Q: The target is nucleoside triphosphate pyrophosphohydrolase from Rhodobacterales: MTTAQMTFNGAKLALFVGRRLLVIERDDFAHIPYPGHWDFPGGGREGQETPEACALRETREEVGLEVDVSAITWRQSYERRNGRVWFFAAHLPAQRERDIVLGDEGQGWALVTPQWYLDHPLAVPHFADYLRQYLAHADGHAGPKRICR

The starting binder is a nanobody, numbered sequentially: DVQLVESGGGLVQPGGSLRLSCAASGRTLGDYANGWFRQAPGKAREFVVAITAGGSKADAVSLEGRFTISRDNAKNTVYLQINSLRPEDTAVYYCASENPSRRGGYEDGGPFDYWGQGTLVTVSS

Co-folded model of the target and the binder:
Amino acid sequence: MTTAQMTFNGAKLALFVGRRLLVIERDDFAHIPYPGHWDFPGGGREGQETPEACALRETREEVGLEVDVSAITWRQSYERRNGRVWFFAAHLPAQRERDIVLGDEGQGWALVTPQWYLDHPLAVPHFADYLRQYLAHADGHAGPKRICR
Amino acid sequence: DVQLVESGGGLVQPGGSLRLSCAASGRTLGDYANGWFRQAPGKAREFVVAITAGGSKADAVSLEGRFTISRDNAKNTVYLQINSLRPEDTAVYYCASENPSRRGGYEDGGPFDYWGQGTLVTVSS
Repeated sequence: MTTAQMTFNGAKLALFVGRRLLVIERDDFAHIPYPGHWDFPGGGREGQETPEACALRETREEVGLEVDVSAITWRQSYERRNGRVWFFAAHLPAQRERDIVLGDEGQGWALVTPQWYLDHPLAVPHFADYLRQYLAHADGHAGPKRICR
Repeated sequence: DVQLVESGGGLVQPGGSLRLSCAASGRTLGDYANGWFRQAPGKAREFVVAITAGGSKADAVSLEGRFTISRDNAKNTVYLQINSLRPEDTAVYYCASENPSRRGGYEDGGPFDYWGQGTLVTVSS
């Protein structure tokens, strides 16, 4: 695998705890991107970690959840103006909600329906688009539409 | 009880400008995200602009920056400045305020739970 294939800026995780999506409210400082917007666990690459390791490390740091790589059901990358971003989806049992602990970054967390995020004017717009793509993929692979995916 | 009351709507000519106001009682608007939405006849309600509690702003890209939100915390009022008005901007404009009470848990409502009654803006064709 070449250095170019391993180059990425960061990774995000659309993490479902039961039927709900875990989202984080970004800090509301004027100097950061998307202040006060709703975001997914994730962040910038550290060292030589893989995109999956990046997303899972950030999830542990930000919301205290240890997520095994085997829980990832969707892997997609997107080219952004300032570099490649990875977007993953993973599903945990609802009982794991008891393990959520907000880390040192962000203003809080919430468990929301996917439609809540898609409808939120302060959702980070490109992550709402990526979530929409994941939901369309998951719906297409489940045959007749199912509510509880 | 939280109440939001819009005002400032009316009939304007294309290319004109209009400022809408949303006065609130029952909460301090500066502690929450607030937004403006609009609904044209026969259409779904659509997002226009929003402001966070900290003052950061977002707008609908399709509106090309013609719509600007501001907030006067001393008057507990949110404003919508509409510039370069076009006939397709004809709609009822609604002020909305966020319900943040479930942070650190389940969010059971929509992202905005408090709404005004709306104020009509008509742009002559």

A: All structures here are modeled, and their effects on binding are predictions, untested by experiment.

Q: What does G109F+G110F do in CDR3?

A: Predicted affinity is far lower. Both glycines only graze the target's Trp116, and two aromatic rings may crowd or reshape the loop. The mutant cannot be placed reliably, so its contacts are unknown.

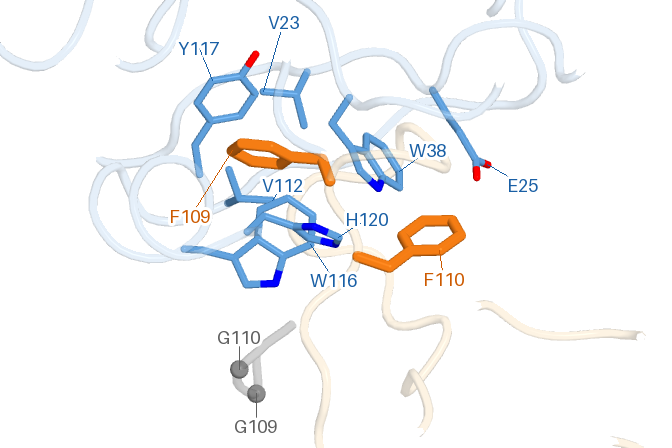
G109F+G110F overlaid on the baseline pose near target Trp116 and His120, with old side chains gray, new ones orange and target residues blue. Only one of the repeated predictions is pictured each time, with dashes for its possible hydrogen bonds; the text goes by what most predictions agree on, which may be fewer bonds.

Q: And G110I+P111D?

A: It underperforms badly in silico. The binder's Pro111 rests against the target's Trp116 and His120. The new pose is uncertain, but charged, flexible aspartate may substitute poorly for that rigid ring.

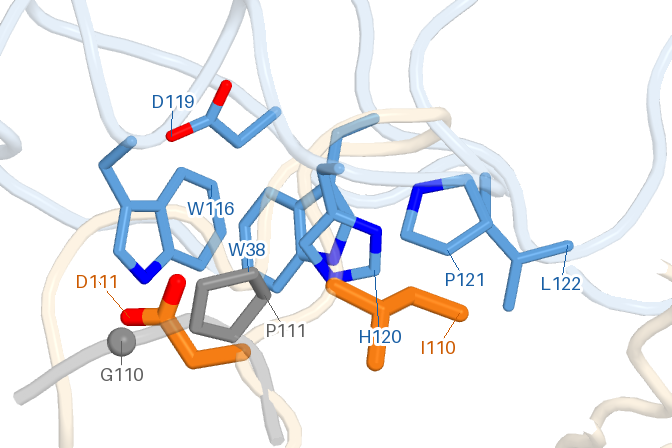
G110I+P111D overlaid on the baseline pose near target Trp116 and His120.

Q: What about A50R+Y106E?

A: Predicted affinity falls sharply, with no dependable pose. CDR2's Ala50 originally meets the target's nonpolar Leu122, while CDR3's Tyr106 hydrogen-bonds to target Glu97. Arginine may crowd the leucine, and glutamate may repel Glu97.

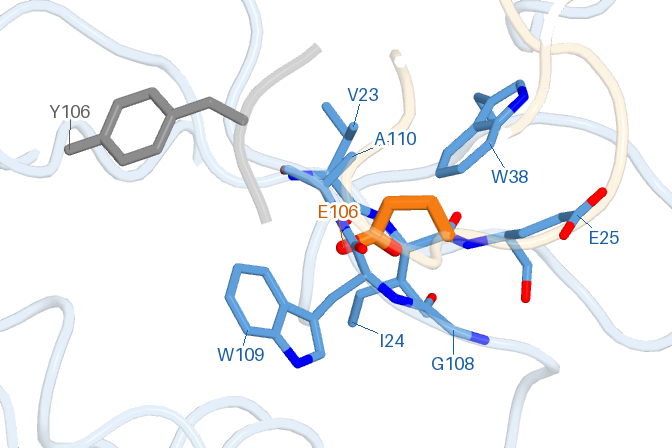
Y106E overlaid on the baseline pose, with target Glu25, Trp38 and Trp109.

Q: How does A50K+G54R fare in CDR2?

A: Its predicted affinity is much lower. Long, charged side chains replace the alanine against target Leu122 and a glycine whose backbone hydrogen-bonds to target Asp28. Space may be tight, though the new contacts are unresolved.

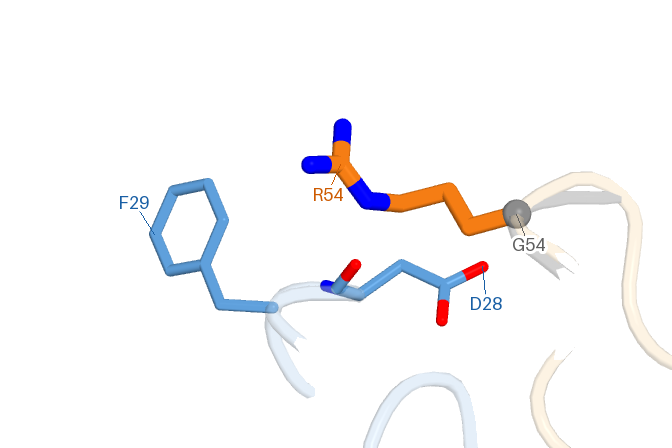
G54R overlaid on the baseline pose near target Asp28 and Phe29.

Q: And S56H+F112W?

A: It underperforms in silico. CDR2's Ser56 hydrogen-bonds to target Asp28 and touches Pro35, while CDR3's Phe112 lies against target Pro121. Larger side chains might disturb either fit, but the mutant's placement is unclear.

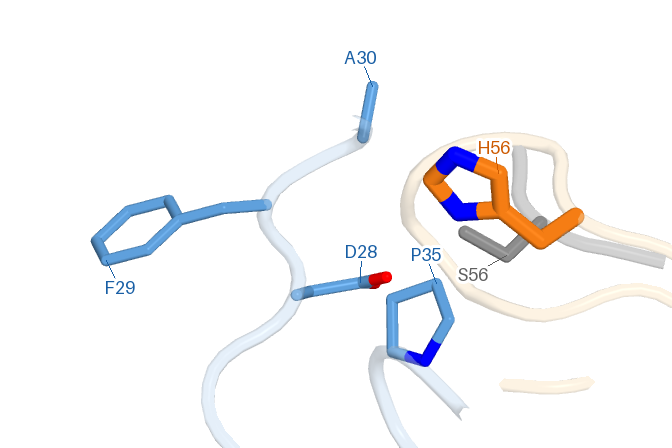
S56H with target Asp28 and Pro35.

Q: What happens with G104Q+Y106F?

A: Predicted affinity is lower, and the pose is uncertain. CDR3's Gly104 originally pairs backbones with target Trp109. Phenylalanine lacks the tyrosine hydroxyl that can bond to target Glu97, but either mutation could be responsible.

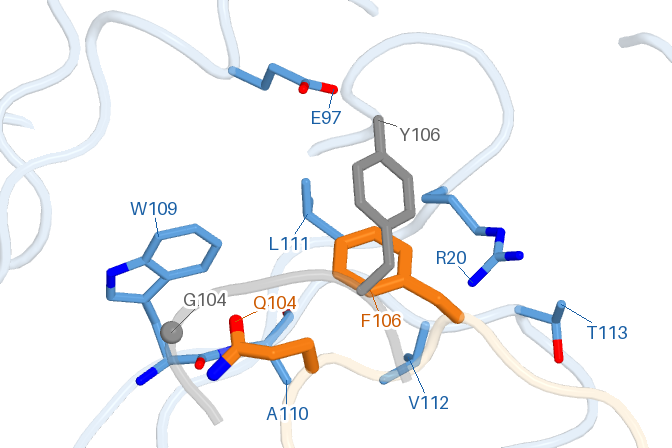
G104Q+Y106F overlaid on the baseline pose near target Glu97 and Trp109.

Q: And G109T+P111S?

A: This mutant underperforms heavily in silico and has no reliable pose. Replacing both glycine and proline beside target Trp116 may alter CDR3's shape, since each has unusual backbone preferences.

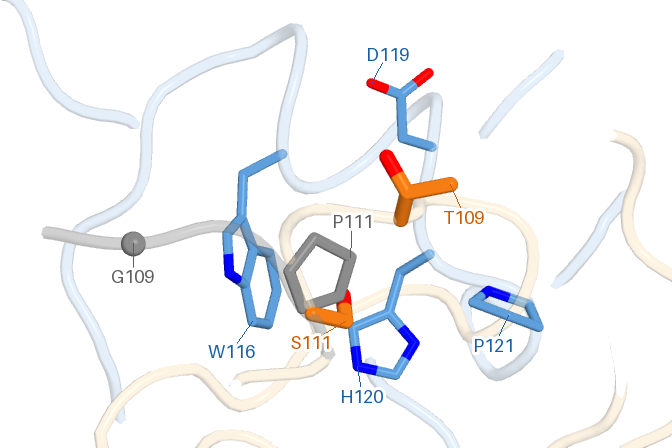
G109T+P111S overlaid on the baseline pose near target Trp116 and His120.

Q: What about Y106R+E107V?

A: Predicted affinity is far higher, and this becomes the baseline. Arg106 turns the hydrogen bond with target Glu97 into a salt bridge, while staying against target Arg20 despite their like charges. Val107 keeps the backbone bonds to target Arg20 and Leu111, and its nonpolar side chain probably suits the neighboring Val112 and Trp116 better than glutamate. A close approach between binder Glu98 and target Glu25, both negative, also disappears. Neither mutation can be credited alone.

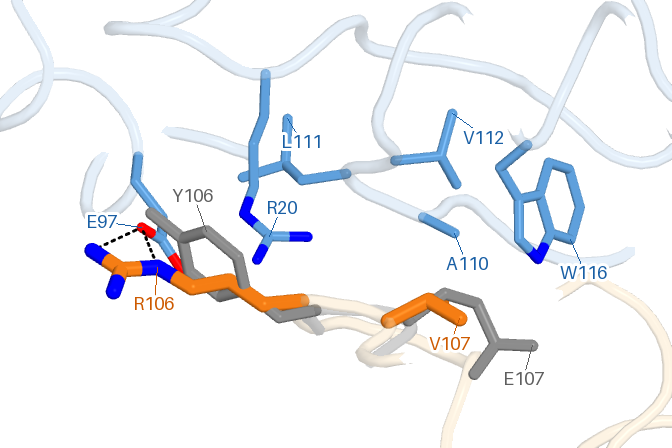
Y106R+E107V with target Arg20, Glu97, Val112 and Trp116.

Q: How does G55T+G105I+P111G compare?

A: It falls far below the new baseline in silico. Gly55 skims target Asp28, Gly105 pairs backbones with target Leu111, and Pro111 contacts target Trp116, Asp119 and His120. Branched side chains may strain the loops while Gly111 gives up packing, though no trustworthy pose confirms this.

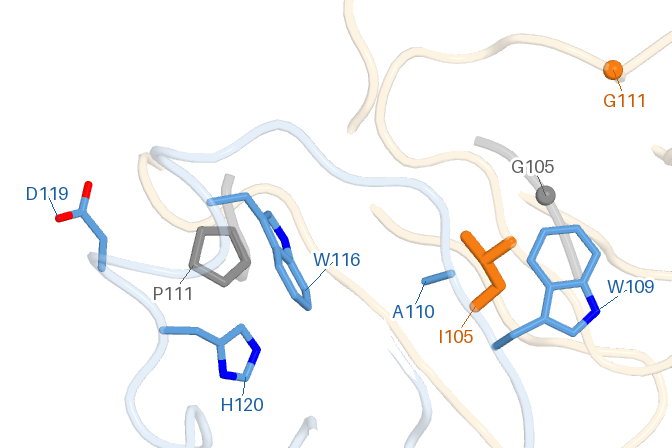
G105I+P111G with target Trp109, Trp116 and His120.

Q: And S56L+G109V+P111Q?

A: Predicted affinity drops steeply. Leucine cannot reproduce serine's side-chain hydrogen bond to target Asp28, and the other mutations may distort CDR3 beside target Trp116. The new arrangement is unresolved.

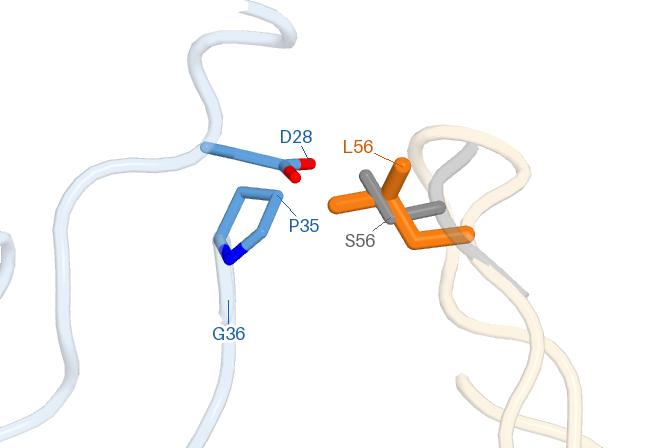
S56L with target Asp28, Pro35 and Gly36.

Q: What does G104M+G109V do?

A: It greatly underperforms in silico. Met104 keeps the backbone bond to target Trp109 and adds packing there and with Leu102, while Val109 still only brushes target Trp116. Binder Ala50 and Arg103 also gain contacts, so the contacts do not explain the loss.

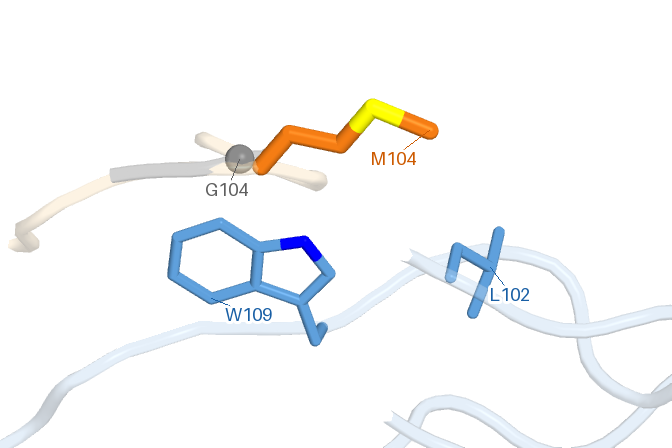
G104M with target Leu102 and Trp109.

Q: And V107L+G109F?

A: Predicted affinity is much lower. Leu107 reaches target Ala110 but loses the backbone bond to Arg20, and binder Glu98 again approaches target Glu25. These costs may outweigh Phe109's new backbone bond to target Trp116.

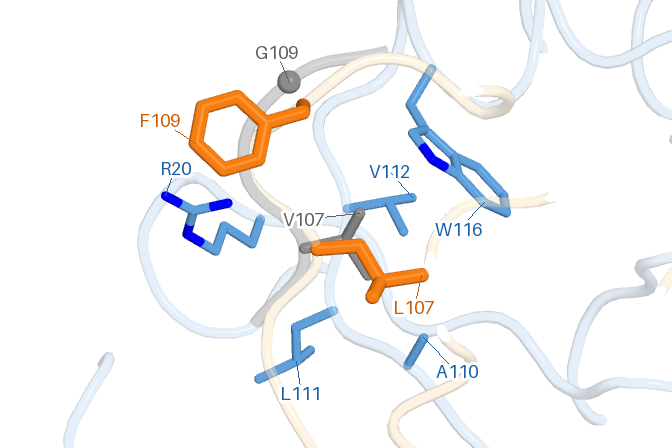
V107L+G109F with target Arg20, Ala110 and Trp116.

Q: What about T28S+S56Y+G109D?

A: The mutant underperforms in silico. Tyr56 lies against target Pro35 and His37 but gives up the Asp28 hydrogen bond. Val107 loses its bond to target Arg20, and binder Glu98 nears target Glu25, both possible further costs. Asp109 only grazes target Trp116, and CDR1 position 28 has no lasting contact either way.

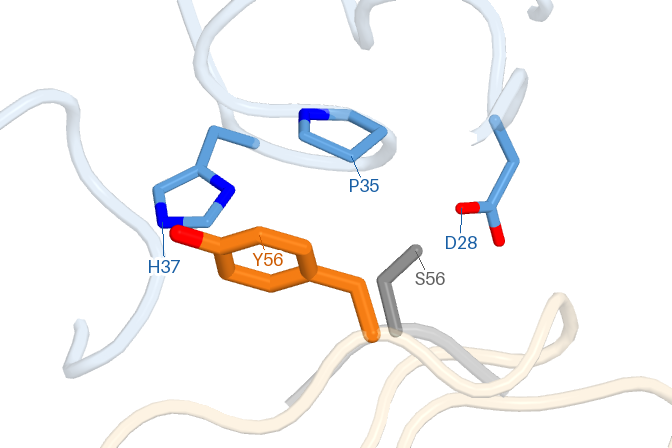
S56Y with target Asp28, Pro35 and His37.

Q: And S56L+G109F?

A: Predicted affinity is far lower, without a dependable pose. Losing serine's hydroxyl beside target Asp28 and adding bulk near target Trp116 could both contribute.

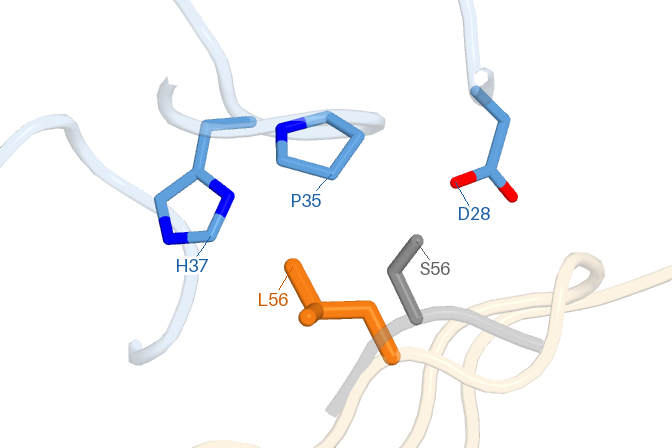
S56L with target Asp28, Pro35 and His37.

Q: How does A58W+G110P fare?

A: It outperforms the baseline in silico and replaces it. CDR2's Ala58 scarcely reaches the target, whereas Trp58 spreads against target Tyr34, His37 and Leu122 and hydrogen-bonds to the Pro121 backbone, apparently filling unused space. Pro110, like the glycine, only skims target Trp116 but may stiffen CDR3, where Asn99 gains a backbone bond to that tryptophan. Either mutation may contribute.

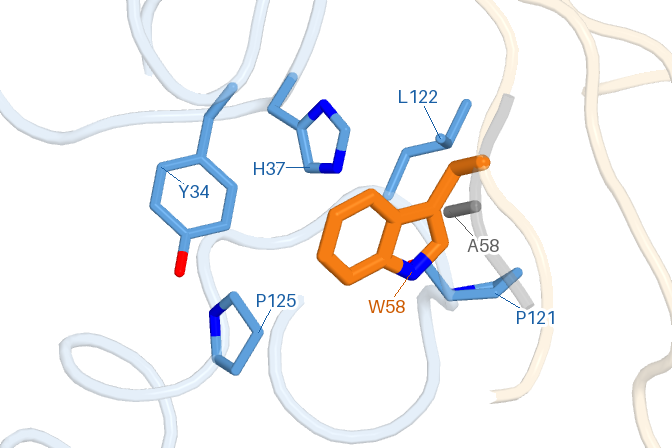
A58W with target Tyr34, His37, Pro121 and Leu122.

Q: And A53P+N99K+S101R?

A: Predicted affinity is higher, so all three join the baseline. CDR3's Ser101 has no steady partner, but Arg101 forms a salt bridge with target Glu25, bonds to the Gly36 backbone and rests against Trp38. That plausibly helps, though it is not isolated. Lys99 loses the bond to target Trp116, and CDR2's Pro53 just brushes target Asp28. Backbone pairing with target Trp109 shifts from binder Gly104 to Arg103.

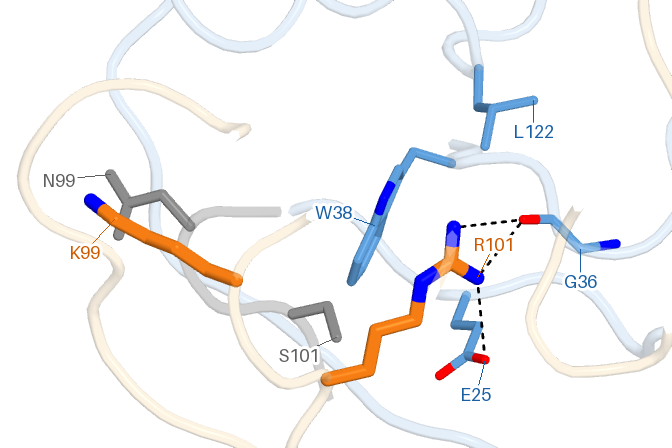
N99K+S101R with target Glu25, Gly36 and Trp38.

Q: What happens with G104A+R106K+V107K?

A: It underperforms by a wide margin in silico. Ala104 gains packing against target Trp109, and Lys106 keeps the salt bridge to target Glu97 but loses its packing there. Lys107 adds contacts, yet brings positive charge to target Val112 and Trp116, near Arg20, which may be costly.

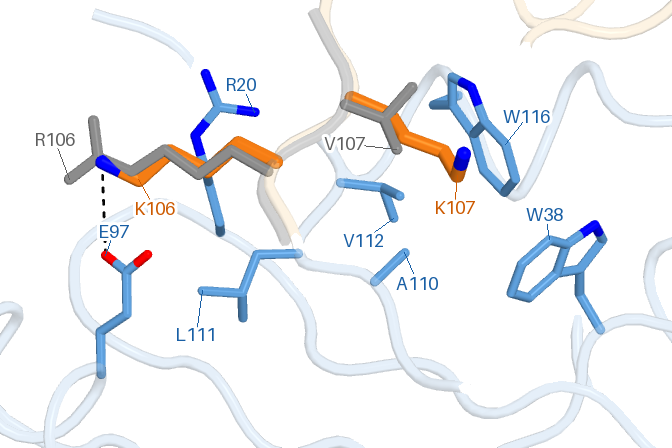
R106K+V107K with target Arg20, Glu97, Val112 and Trp116.

Q: And R101K+P111V?

A: Predicted affinity is lower. Lys101 keeps its contacts with target Glu25 and Trp38 but loses the Gly36 bond, suggesting that arginine's extra hydrogen-bond donors matter. Val111 retains proline's partners and adds target Asp119. Elsewhere, binder Glu98 loses a bond to target Trp38 and binder Phe112 leaves target His120, so the cause may be shared.

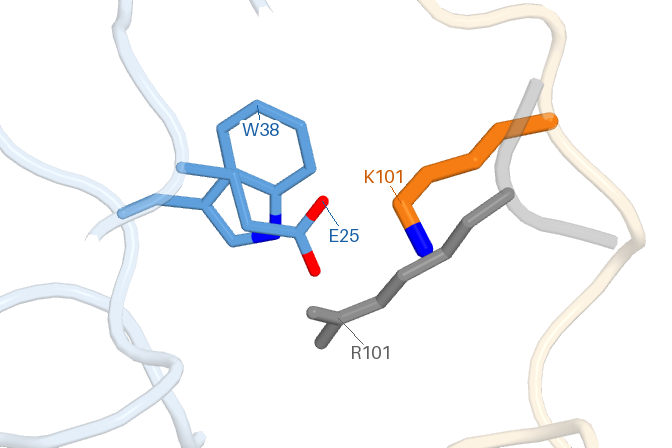
R101K with target Glu25 and Trp38, the baseline overlaid on the mutant's pose.

Q: Which design is best overall?

A: The one carrying A53P+A58W+N99K+S101R+Y106R+E107V+G110P, with a confidently modeled interface and far higher predicted affinity than the start: DVQLVESGGGLVQPGGSLRLSCAASGRTLGDYANGWFRQAPGKAREFVVAITPGGSKWDAVSLEGRFTISRDNAKNTVYLQINSLRPEDTAVYYCASEKPRRRGGRVDGPPFDYWGQGTLVTVSS

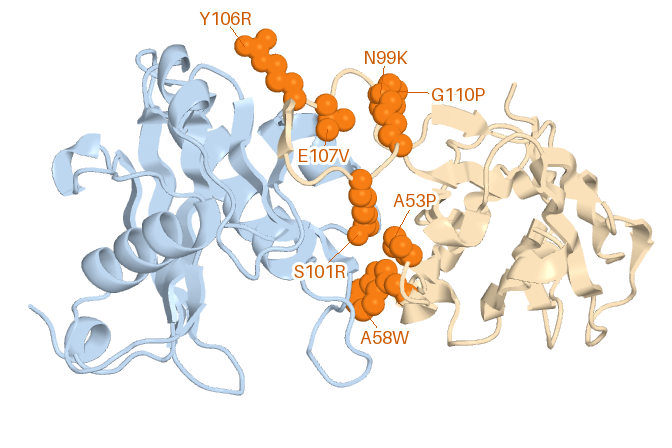
The final complex, with the target pale blue, the binder pale orange and the mutated side chains as orange spheres.

Q: What does this target want from a binder?

A: In CDR3, the predictions favor arginines at 101 and 106 facing target Glu25 and Glu97, Asp108 paired with target Arg20, and a compact nonpolar valine at 107 against target Val112 and Trp116. The loop's backbone pairs with target Trp109 and Leu111, while its Pro111 and Phe112 cover target Trp116, His120 and Pro121.

In CDR2, they favor tryptophan at 58 against target Tyr34, His37 and Leu122, a small Ala50, and hydrogen bonds from Thr52, Gly54 and Ser56 to target Asp28.

They disfavor bulk at binder position 56, long positive side chains at 50, charge at 107, and replacing Gly109 or Pro111. Every mutant combines mutations, so these preferences for individual positions remain inferences.